# Nanobody substitutions against a phosphatase-domain protein

The target is Tyrosine specific protein phosphatases domain-containing protein.

Target sequence: MEHVYWVWNDLLAGRSGPTRAPWNAQTLYAGGIRAVVSLAQEVNVEDLTAYGILHYRGEFPPLSLFSEGMRKAFIYMALPVWRFIDTQVTAGKPTLVHCFAGQDRTGVILSGYLVTYQGLDPEKAIAQVRAVNPLVMREEGYEATVHLLSPNKLPDPRTLL

Starting nanobody (VHH), numbered sequentially along the chain: QVQLVESGGGLVQVGGSLRLSCVVSGSISRIFAIGWYRQAPGKRREMVADILIGGFIYYAGSVKGRFTISRDNAKKTSYLQMNNVKPEDTGVYYCRLADSRDYWGQGTQVTVSS

The two are predicted to dock like this:
Amino acid sequence: MEHVYWVWNDLLAGRSGPTRAPWNAQTLYAGGIRAVVSLAQEVNVEDLTAYGILHYRGEFPPLSLFSEGMRKAFIYMALPVWRFIDTQVTAGKPTLVHCFAGQDRTGVILSGYLVTYQGLDPEKAIAQVRAVNPLVMREEGYEATVHLLSPNKLPDPRTLL
Amino acid sequence: QVQLVESGGGLVQVGGSLRLSCVVSGSISRIFAIGWYRQAPGKRREMVADILIGGFIYYAGSVKGRFTISRDNAKKTSYLQMNNVKPEDTGVYYCRLADSRDYWGQGTQVTVSS
Repeated sequence: MEHVYWVWNDLLAGRSGPTRAPWNAQTLYAGGIRAVVSLAQEVNVEDLTAYGILHYRGEFPPLSLFSEGMRKAFIYMALPVWRFIDTQVTAGKPTLVHCFAGQDRTGVILSGYLVTYQGLDPEKAIAQVRAVNPLVMREEGYEATVHLLSPNKLPDPRTLL
Repeated sequence: QVQLVESGGGLVQVGGSLRLSCVVSGSISRIFAIGWYRQAPGKRREMVADILIGGFIYYAGSVKGRFTISRDNAKKTSYLQMNNVKPEDTGVYYCRLADSRDYWGQGTQVTVSS
């Protein structure tokens, strides 16, 4: 499978979106992918359920996260995404996360899952994702967003802001 | 496309009140953030108040307790109520809307005089 980078236990991976680097849905399925998380509001993604792949569609805007409020708003939107990922991963279903380039929004979702559900410190989670894709979270505010999270703790949306 | 038009700026005495309005026109599918920013002469543009996705409201420390942001969804309008204004509140106030991209208004001048 081209452009796929695995961040955890052959169960969680990232990739660029199909507009930037076309994929073949049958090849994803044959390669073991059972769930896909599409993050990019600006990318049109084919319906993967026709190929036996569970498909979560998030609509994260392609914006820099230059203020603390915006970083927390990103985390608010990420809460159901992390719950979805953990549901698939604990069921042994390899899950692929992508945005447009597979770097910023994808990097925070992958790193944030490792922090909130797998107990890594933010620095270690970021390093683990960057070990397989050194380009993640280079845009303003994305790395800082991961540092707002605590190991094994999902933020409460009522007190997040 | 999407346009933001601010109004309500002007001259206000120290300790006084002023209400800014921002009317949003065009098609908006989903709002990530809508808020107010300001720029004083010789300074960077700074966040004043934001209404974020989920309904959360965030204020700069320098205005908390004095300014209130609100919106009227039926009128597609955002408001900034400025109370107990200080000289350091002087500047150009910009409405901002973030959905799939950032949109900015042209700005409205607020001048606090003693």

All structures and binding outcomes here are computed predictions, not measurements.

## CDR1, CDR2 and the target's helical residues

Mutant 1 is F to V at position 32, in the binder's CDR1. It is predicted to hurt binding severely compared with the reference, the best design so far, which at this point is the starting sequence.

In the reference, F32 lies against target P61, M70, A73, F74 and M77, a largely nonpolar patch. The mutant cannot be placed reliably on the target. Valine is also hydrophobic but much shorter, so this particular background may depend on the ring's reach to stay seated. F32 is retained.

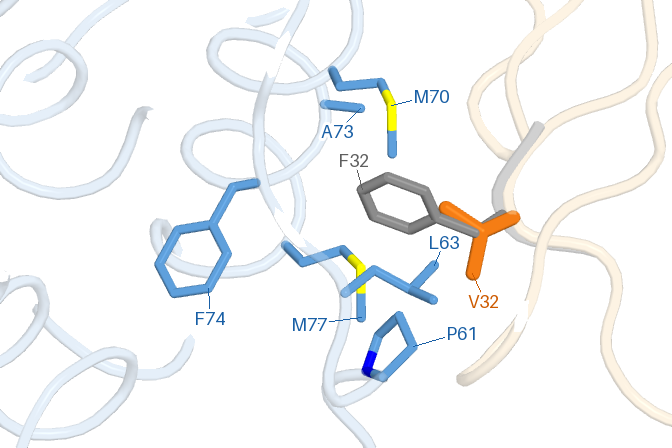
F to V at position 32, overlaid on the reference pose, with the old side chain in gray, the new one in orange and target P61, L63, M70, A73, F74 and M77 in blue. The close-ups each come from a single predicted structure, whose polar contacts are dashed; the text goes by what most predictions agree on, which may be fewer bonds.

Mutant 2 carries I to Y at position 53, in CDR2. It is predicted to bind the target far worse.

Binder I53 rests against target M77, a pairing of two nonpolar side chains. With tyrosine, no dependable bound arrangement emerges. A long, rigid ring with a polar tip may not fit where the compact isoleucine does. The reference keeps I53.

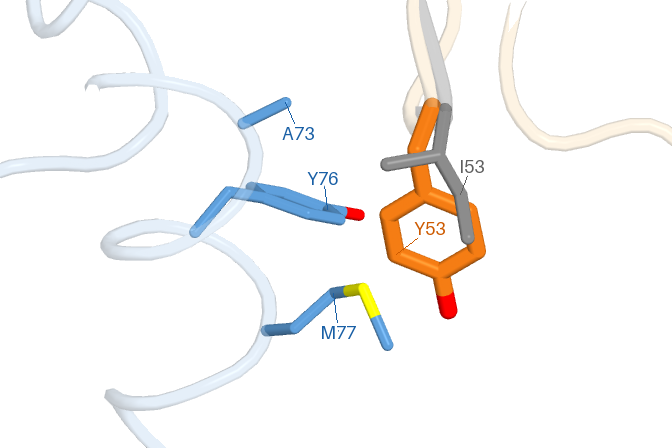
I to Y at position 53, overlaid on the reference pose, with target A73, Y76 and M77.

## CDR3 and the CDR2 contact surface

For mutant 3, our calculations indicate that R to S at position 96 strongly disfavors complex formation.

R96, in the binder's CDR3, lies against target F66 and M70. Although arginine is charged, its long carbon chain and flat guanidinium group can cover aromatic and other nonpolar surfaces. Serine is probably too short to do so, and the mutant has no trustworthy position on the target. R96 stays.

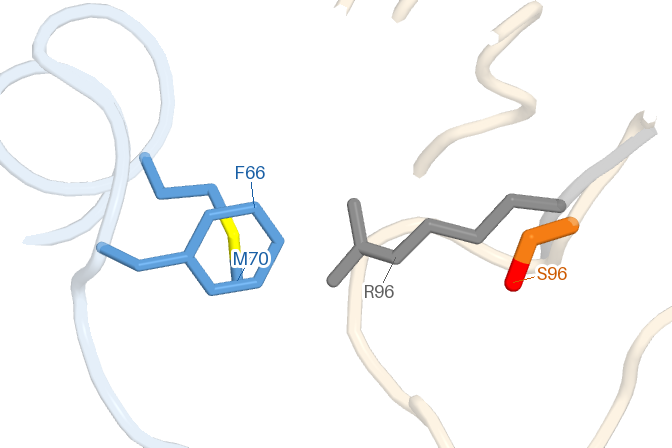
R to S at position 96, superimposed on the reference pose, with target F66 and M70.

Mutant 4 places F to I at position 56 on the binder: predicted binding is far down against the reference.

This CDR2 phenylalanine contacts target Y76, P157 and L161. Isoleucine keeps the hydrophobic character, yet the modelled complex becomes unreliable. This suggests that shape matters too, since a flat ring can lie along tyrosine and proline in a way that a branched chain cannot. F56 is kept.

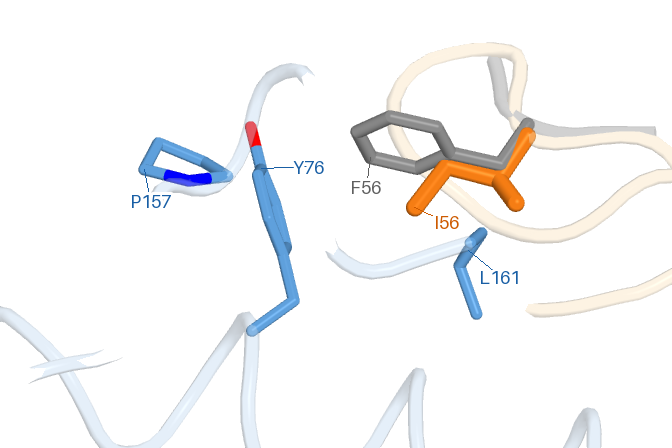
F to I at position 56, superimposed on the reference pose, with target Y76, P157 and L161.

In mutant 5, the expected effect of S to N at position 100 is that binding gets neither appreciably stronger nor weaker.

Binder S100, in CDR3, only grazes target Q41, P61, P62 and L63. Asparagine stays in similarly light contact with Q41, P62 and L63. Exchanging small polar residues at the edge of an interface plausibly gains and costs little. The substitution is not carried forward.

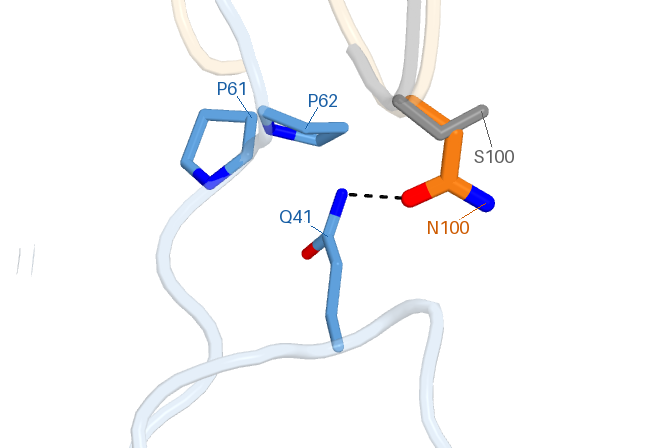
S to N at position 100, with target Q41, P61 and P62.

Upon L to Y at position 52, in mutant 6, the complex is predicted to form more readily.

L52, in the binder's CDR2, contacts target G69, A73 and L161. Tyrosine keeps G69 and A73, trades L161 for M70, and adds a hydrogen bond to target S67. Glycine and alanine leave a low surface on a helix, which may let the ring lie close while its hydroxyl reaches a polar partner.

Elsewhere, binder F56 loses its contact with target P157, and binder Y58 loses its hydrogen bond to target E68. The gains apparently outweigh these losses, and the Y52 mutant becomes the reference.

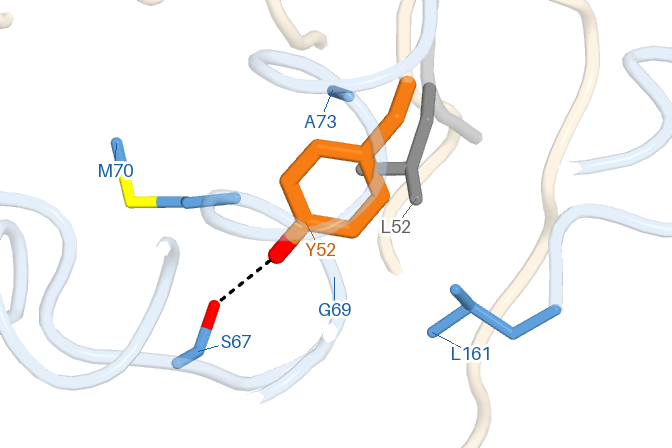
L to Y at position 52, with target S67, G69, M70, A73 and L161.

## CDR3 beside target L63

Mutant 7 is A to Q at position 98. It is predicted to hurt binding badly.

Binder A98 only brushes target L63, whereas glutamine presses against it. Meanwhile, binder F32 loses contact with target F74. One reading is that a longer, polar side chain beside a leucine is a poor match and nudges the binder out of position, so closer contact need not be a benefit. A98 remains.

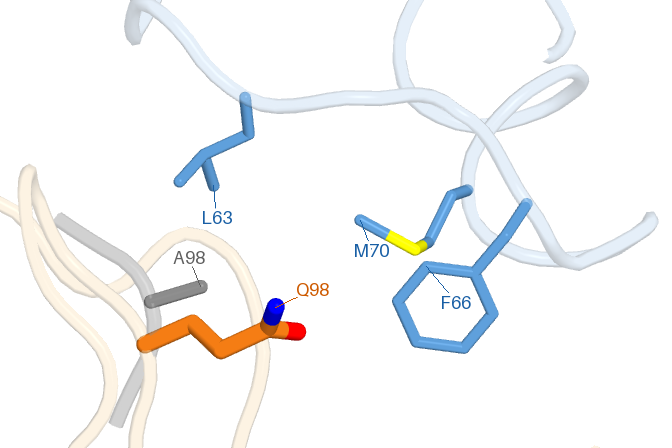
A to Q at position 98, with target L63, F66 and M70.

Mutant 8 carries R to G at position 101. It is predicted to bind about as well as the reference.

Arginine and glycine both make only marginal contact with target L63. Removing an entire charged side chain has little effect, which suggests that binder R101 contributes little to the interface, in contrast to R96 in the same loop. The reference keeps R101.

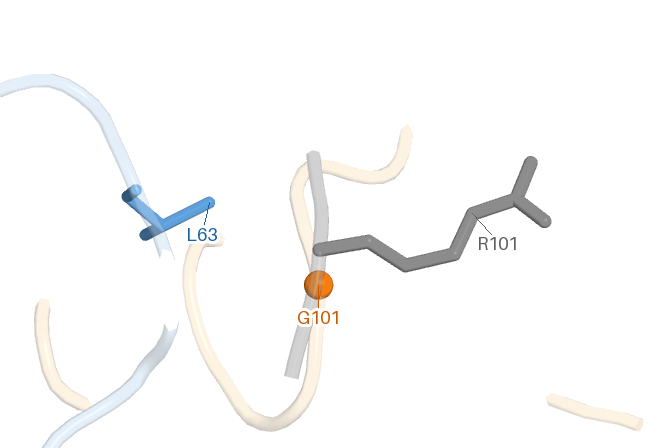
R to G at position 101, with target L63.

## CDR2 along the target's helical residues

For mutant 9, our calculations indicate that F to M at position 56 disfavors complex formation.

In the current reference, binder F56 sits against target Y76 and L160. Methionine keeps both and also reaches target A73 and L161, while binder F32 loses target F74. Touching more residues does not help here. A flexible chain may cost more to hold in place than a ring, and as with isoleucine, the aromatic face next to Y76 is gone. F56 stays.

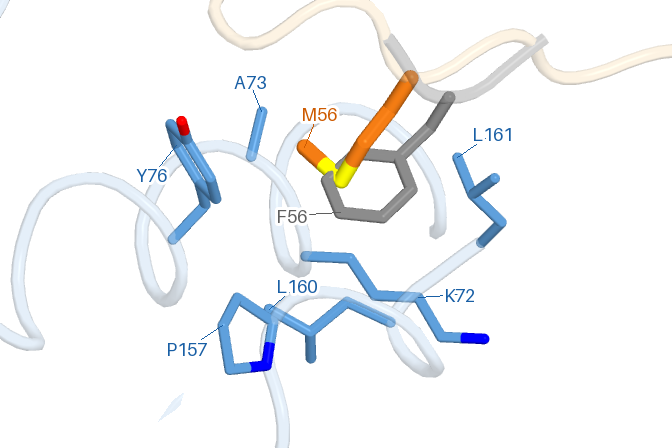
F to M at position 56, with target K72, A73, Y76, P157, L160 and L161.

Mutant 10 places Y to S at position 52 on the binder: predicted binding is sharply down against the reference.

Y52 hydrogen-bonds to target S67 and covers target G69, M70 and A73. The serine mutant yields no credible docked structure. Serine still offers a hydroxyl, but without the ring it probably can neither span the same distance nor cover the helix. Y52 is retained.

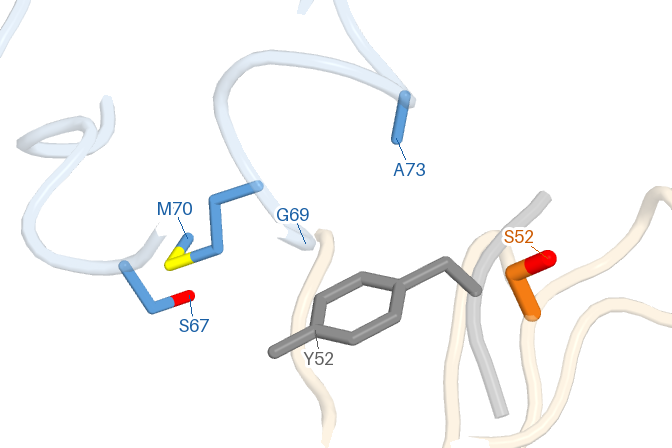
Y to S at position 52, overlaid on the reference pose, with target S67, G69, M70 and A73.

In mutant 11, the expected effect of Y to K at position 52 is that binding gets much weaker.

The binder's placement is again too uncertain to assign new contacts. Lysine has length and can donate hydrogen bonds, but it would bring a flexible, charged side chain to the uncharged patch of target S67, G69, M70 and A73. Reach alone appears insufficient, and Y52 stays.

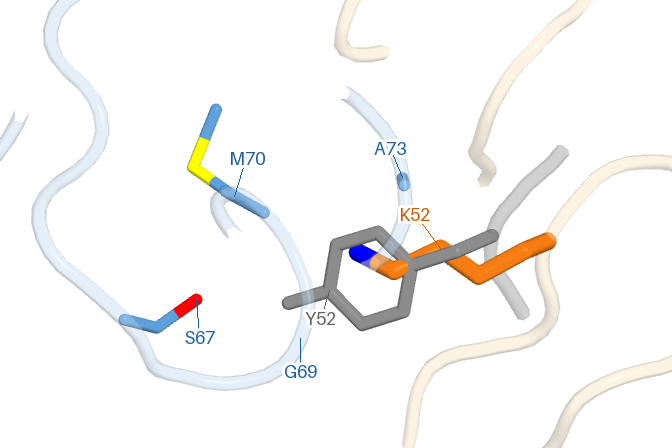
Y to K at position 52, overlaid on the reference pose, with target S67, G69, M70 and A73.

## CDR3 and CDR1 around target P61

Upon D to A at position 99, in mutant 12, the complex is predicted to form more readily.

Binder D99, in CDR3, skims target Q41, P61 and L63, and alanine skims only P61 and L63. These contacts do not explain the gain. Possibly it helps to remove a carboxylate, which prefers to stay hydrated, from the edge of a nonpolar patch. A99 joins Y52 in the reference.

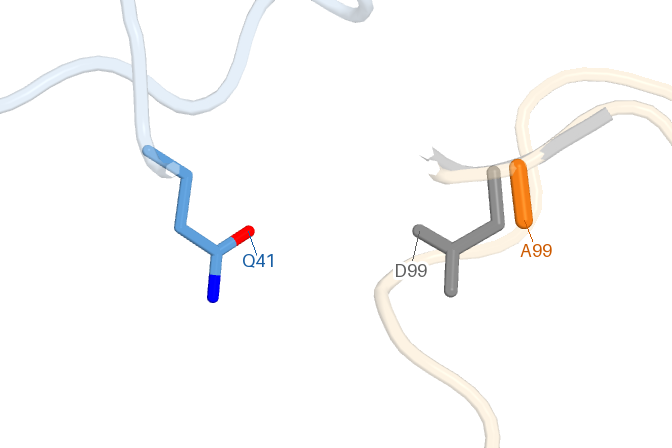
D to A at position 99, with target Q41.

Mutant 13 is F to V at position 32, now made alongside Y52 and A99. It is predicted to help binding.

Binder F32 contacts target P61, M70, A73, F74 and M77. Valine keeps P61, M70 and M77, gives up A73 and F74, and picks up L63. Nearby, binder R30 gains a hydrogen bond to the backbone of target E59 and a contact with target M77. The smaller side chain may let CDR1 settle differently and bring R30 within reach.

The same substitution causes a large predicted loss in the starting design. Y52, A99 or both may steady the binder enough to make the ring dispensable, though no mutant separates their roles. V32 is carried forward.

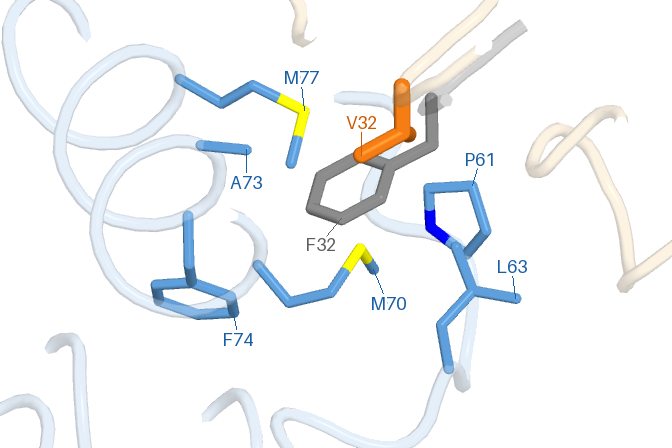
F to V at position 32, with target P61, L63, M70, A73, F74 and M77.

Mutant 14 carries A to W at position 99. It is predicted to bind the target worse.

Alanine lightly touches target P61 and L63, while tryptophan makes fuller contact with target Q41 and P61. Across the interface, binder F56 loses target Y76, so the bulky ring may tilt the binder at CDR2's expense. Together with the aspartate result, this suggests that position 99 suits a small, uncharged residue. A99 is kept.

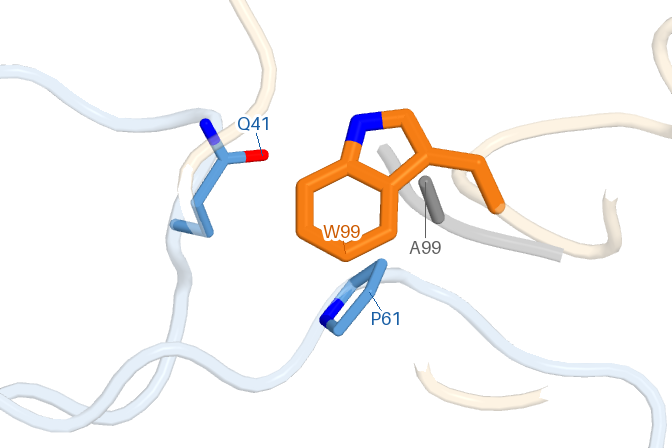
A to W at position 99, with target Q41 and P61.

## The target loop at F66 and S67

For mutant 15, our calculations indicate that R to S at position 96, now alongside V32, Y52 and A99, strongly disfavors complex formation.

Binder R96 lies against target F66 in the reference, and with serine no reliable complex is found. Unlike the substitution at position 32, this one behaves alike in both backgrounds, which supports the idea that covering F66 is a lasting requirement. R96 remains.

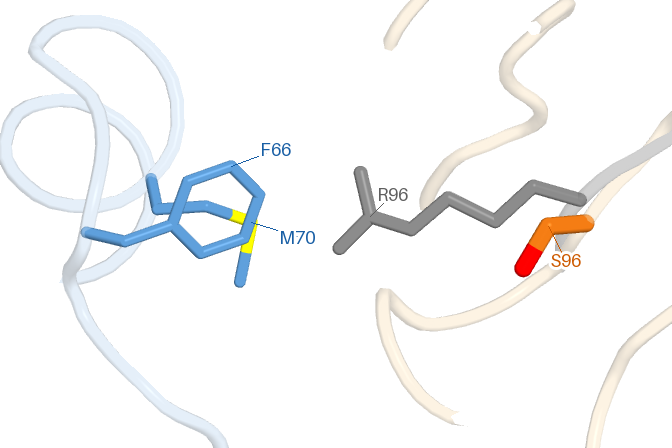
R to S at position 96, superimposed on the reference pose, with target F66 and M70.

Mutant 16 places Y to F at position 52 on the binder: predicted binding is down against the reference.

Phenylalanine preserves the contacts with target G69, M70 and A73, but the hydrogen bond to target S67 disappears. Since only the hydroxyl is removed, that bond probably contributes. The loss is milder than with serine or lysine in an earlier background, suggesting that the ring has value of its own. Y52 stays.

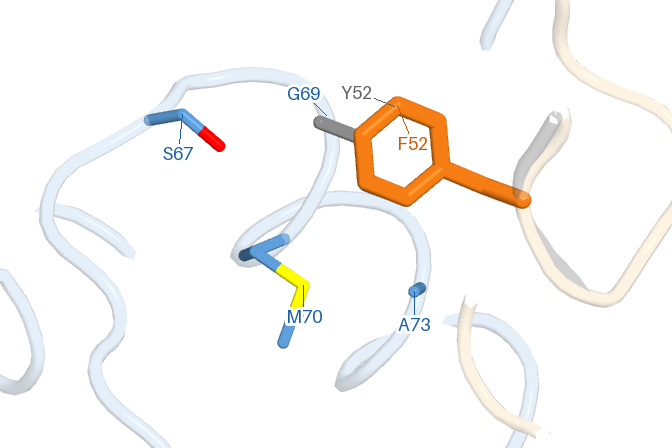
Y to F at position 52, with target S67, G69, M70 and A73.

## The whole interface

The best design is mutant 13, which combines F to V at position 32, L to Y at position 52 and D to A at position 99. It is predicted to bind far better than the start, and its interface is modelled with confidence.

Final sequence: QVQLVESGGGLVQVGGSLRLSCVVSGSISRIVAIGWYRQAPGKRREMVADIYIGGFIYYAGSVKGRFTISRDNAKKTSYLQMNNVKPEDTGVYYCRLAASRDYWGQGTQVTVSS

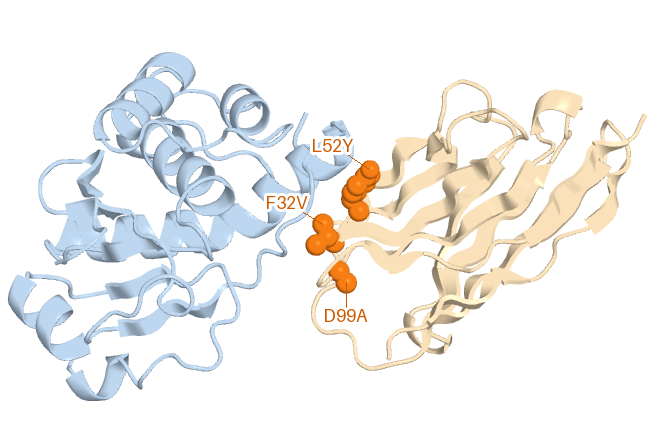
The final complex, with the target in pale blue, the binder in pale orange and the side chains that differ from the start as orange spheres.

The predictions favor a binder that covers the target's largely nonpolar surface around G69, M70, A73, Y76 and M77 and adds hydrogen bonds at its edges. In CDR2, they favor tyrosine at 52, with its ring on that surface and its hydroxyl at target S67. They prefer aliphatic isoleucine at 53, against target A73, Y76 and M77, and an aromatic ring at 56, against target Y76, R158 and L160. Binder Y58 hydrogen-bonds to target E68 and K72 in the final model, although no substitution tests it.

In CDR3, the predictions favor the long arginine at 96 against target F66, and small, uncharged residues at 98 and 99. Positions 100 and 101 appear indifferent to the changes tried. In CDR1, a hydrophobic residue at 32 meets target P61, M70 and M77. Valine is preferred there only in the background containing Y52 and A99, where binder R30 also reaches the backbone of target E59.

The predictions argue against serine or lysine at 52, or even the loss of its hydroxyl. They also disfavor tyrosine at 53, nonaromatic replacements at 56, shortening 96 to serine, glutamine at 98, and negative charge or bulk at 99. Extra contact at 56, 98 or 99 comes with a lost contact elsewhere and weaker predicted binding, so each substitution is best judged across the whole interface and in the background where it will be used.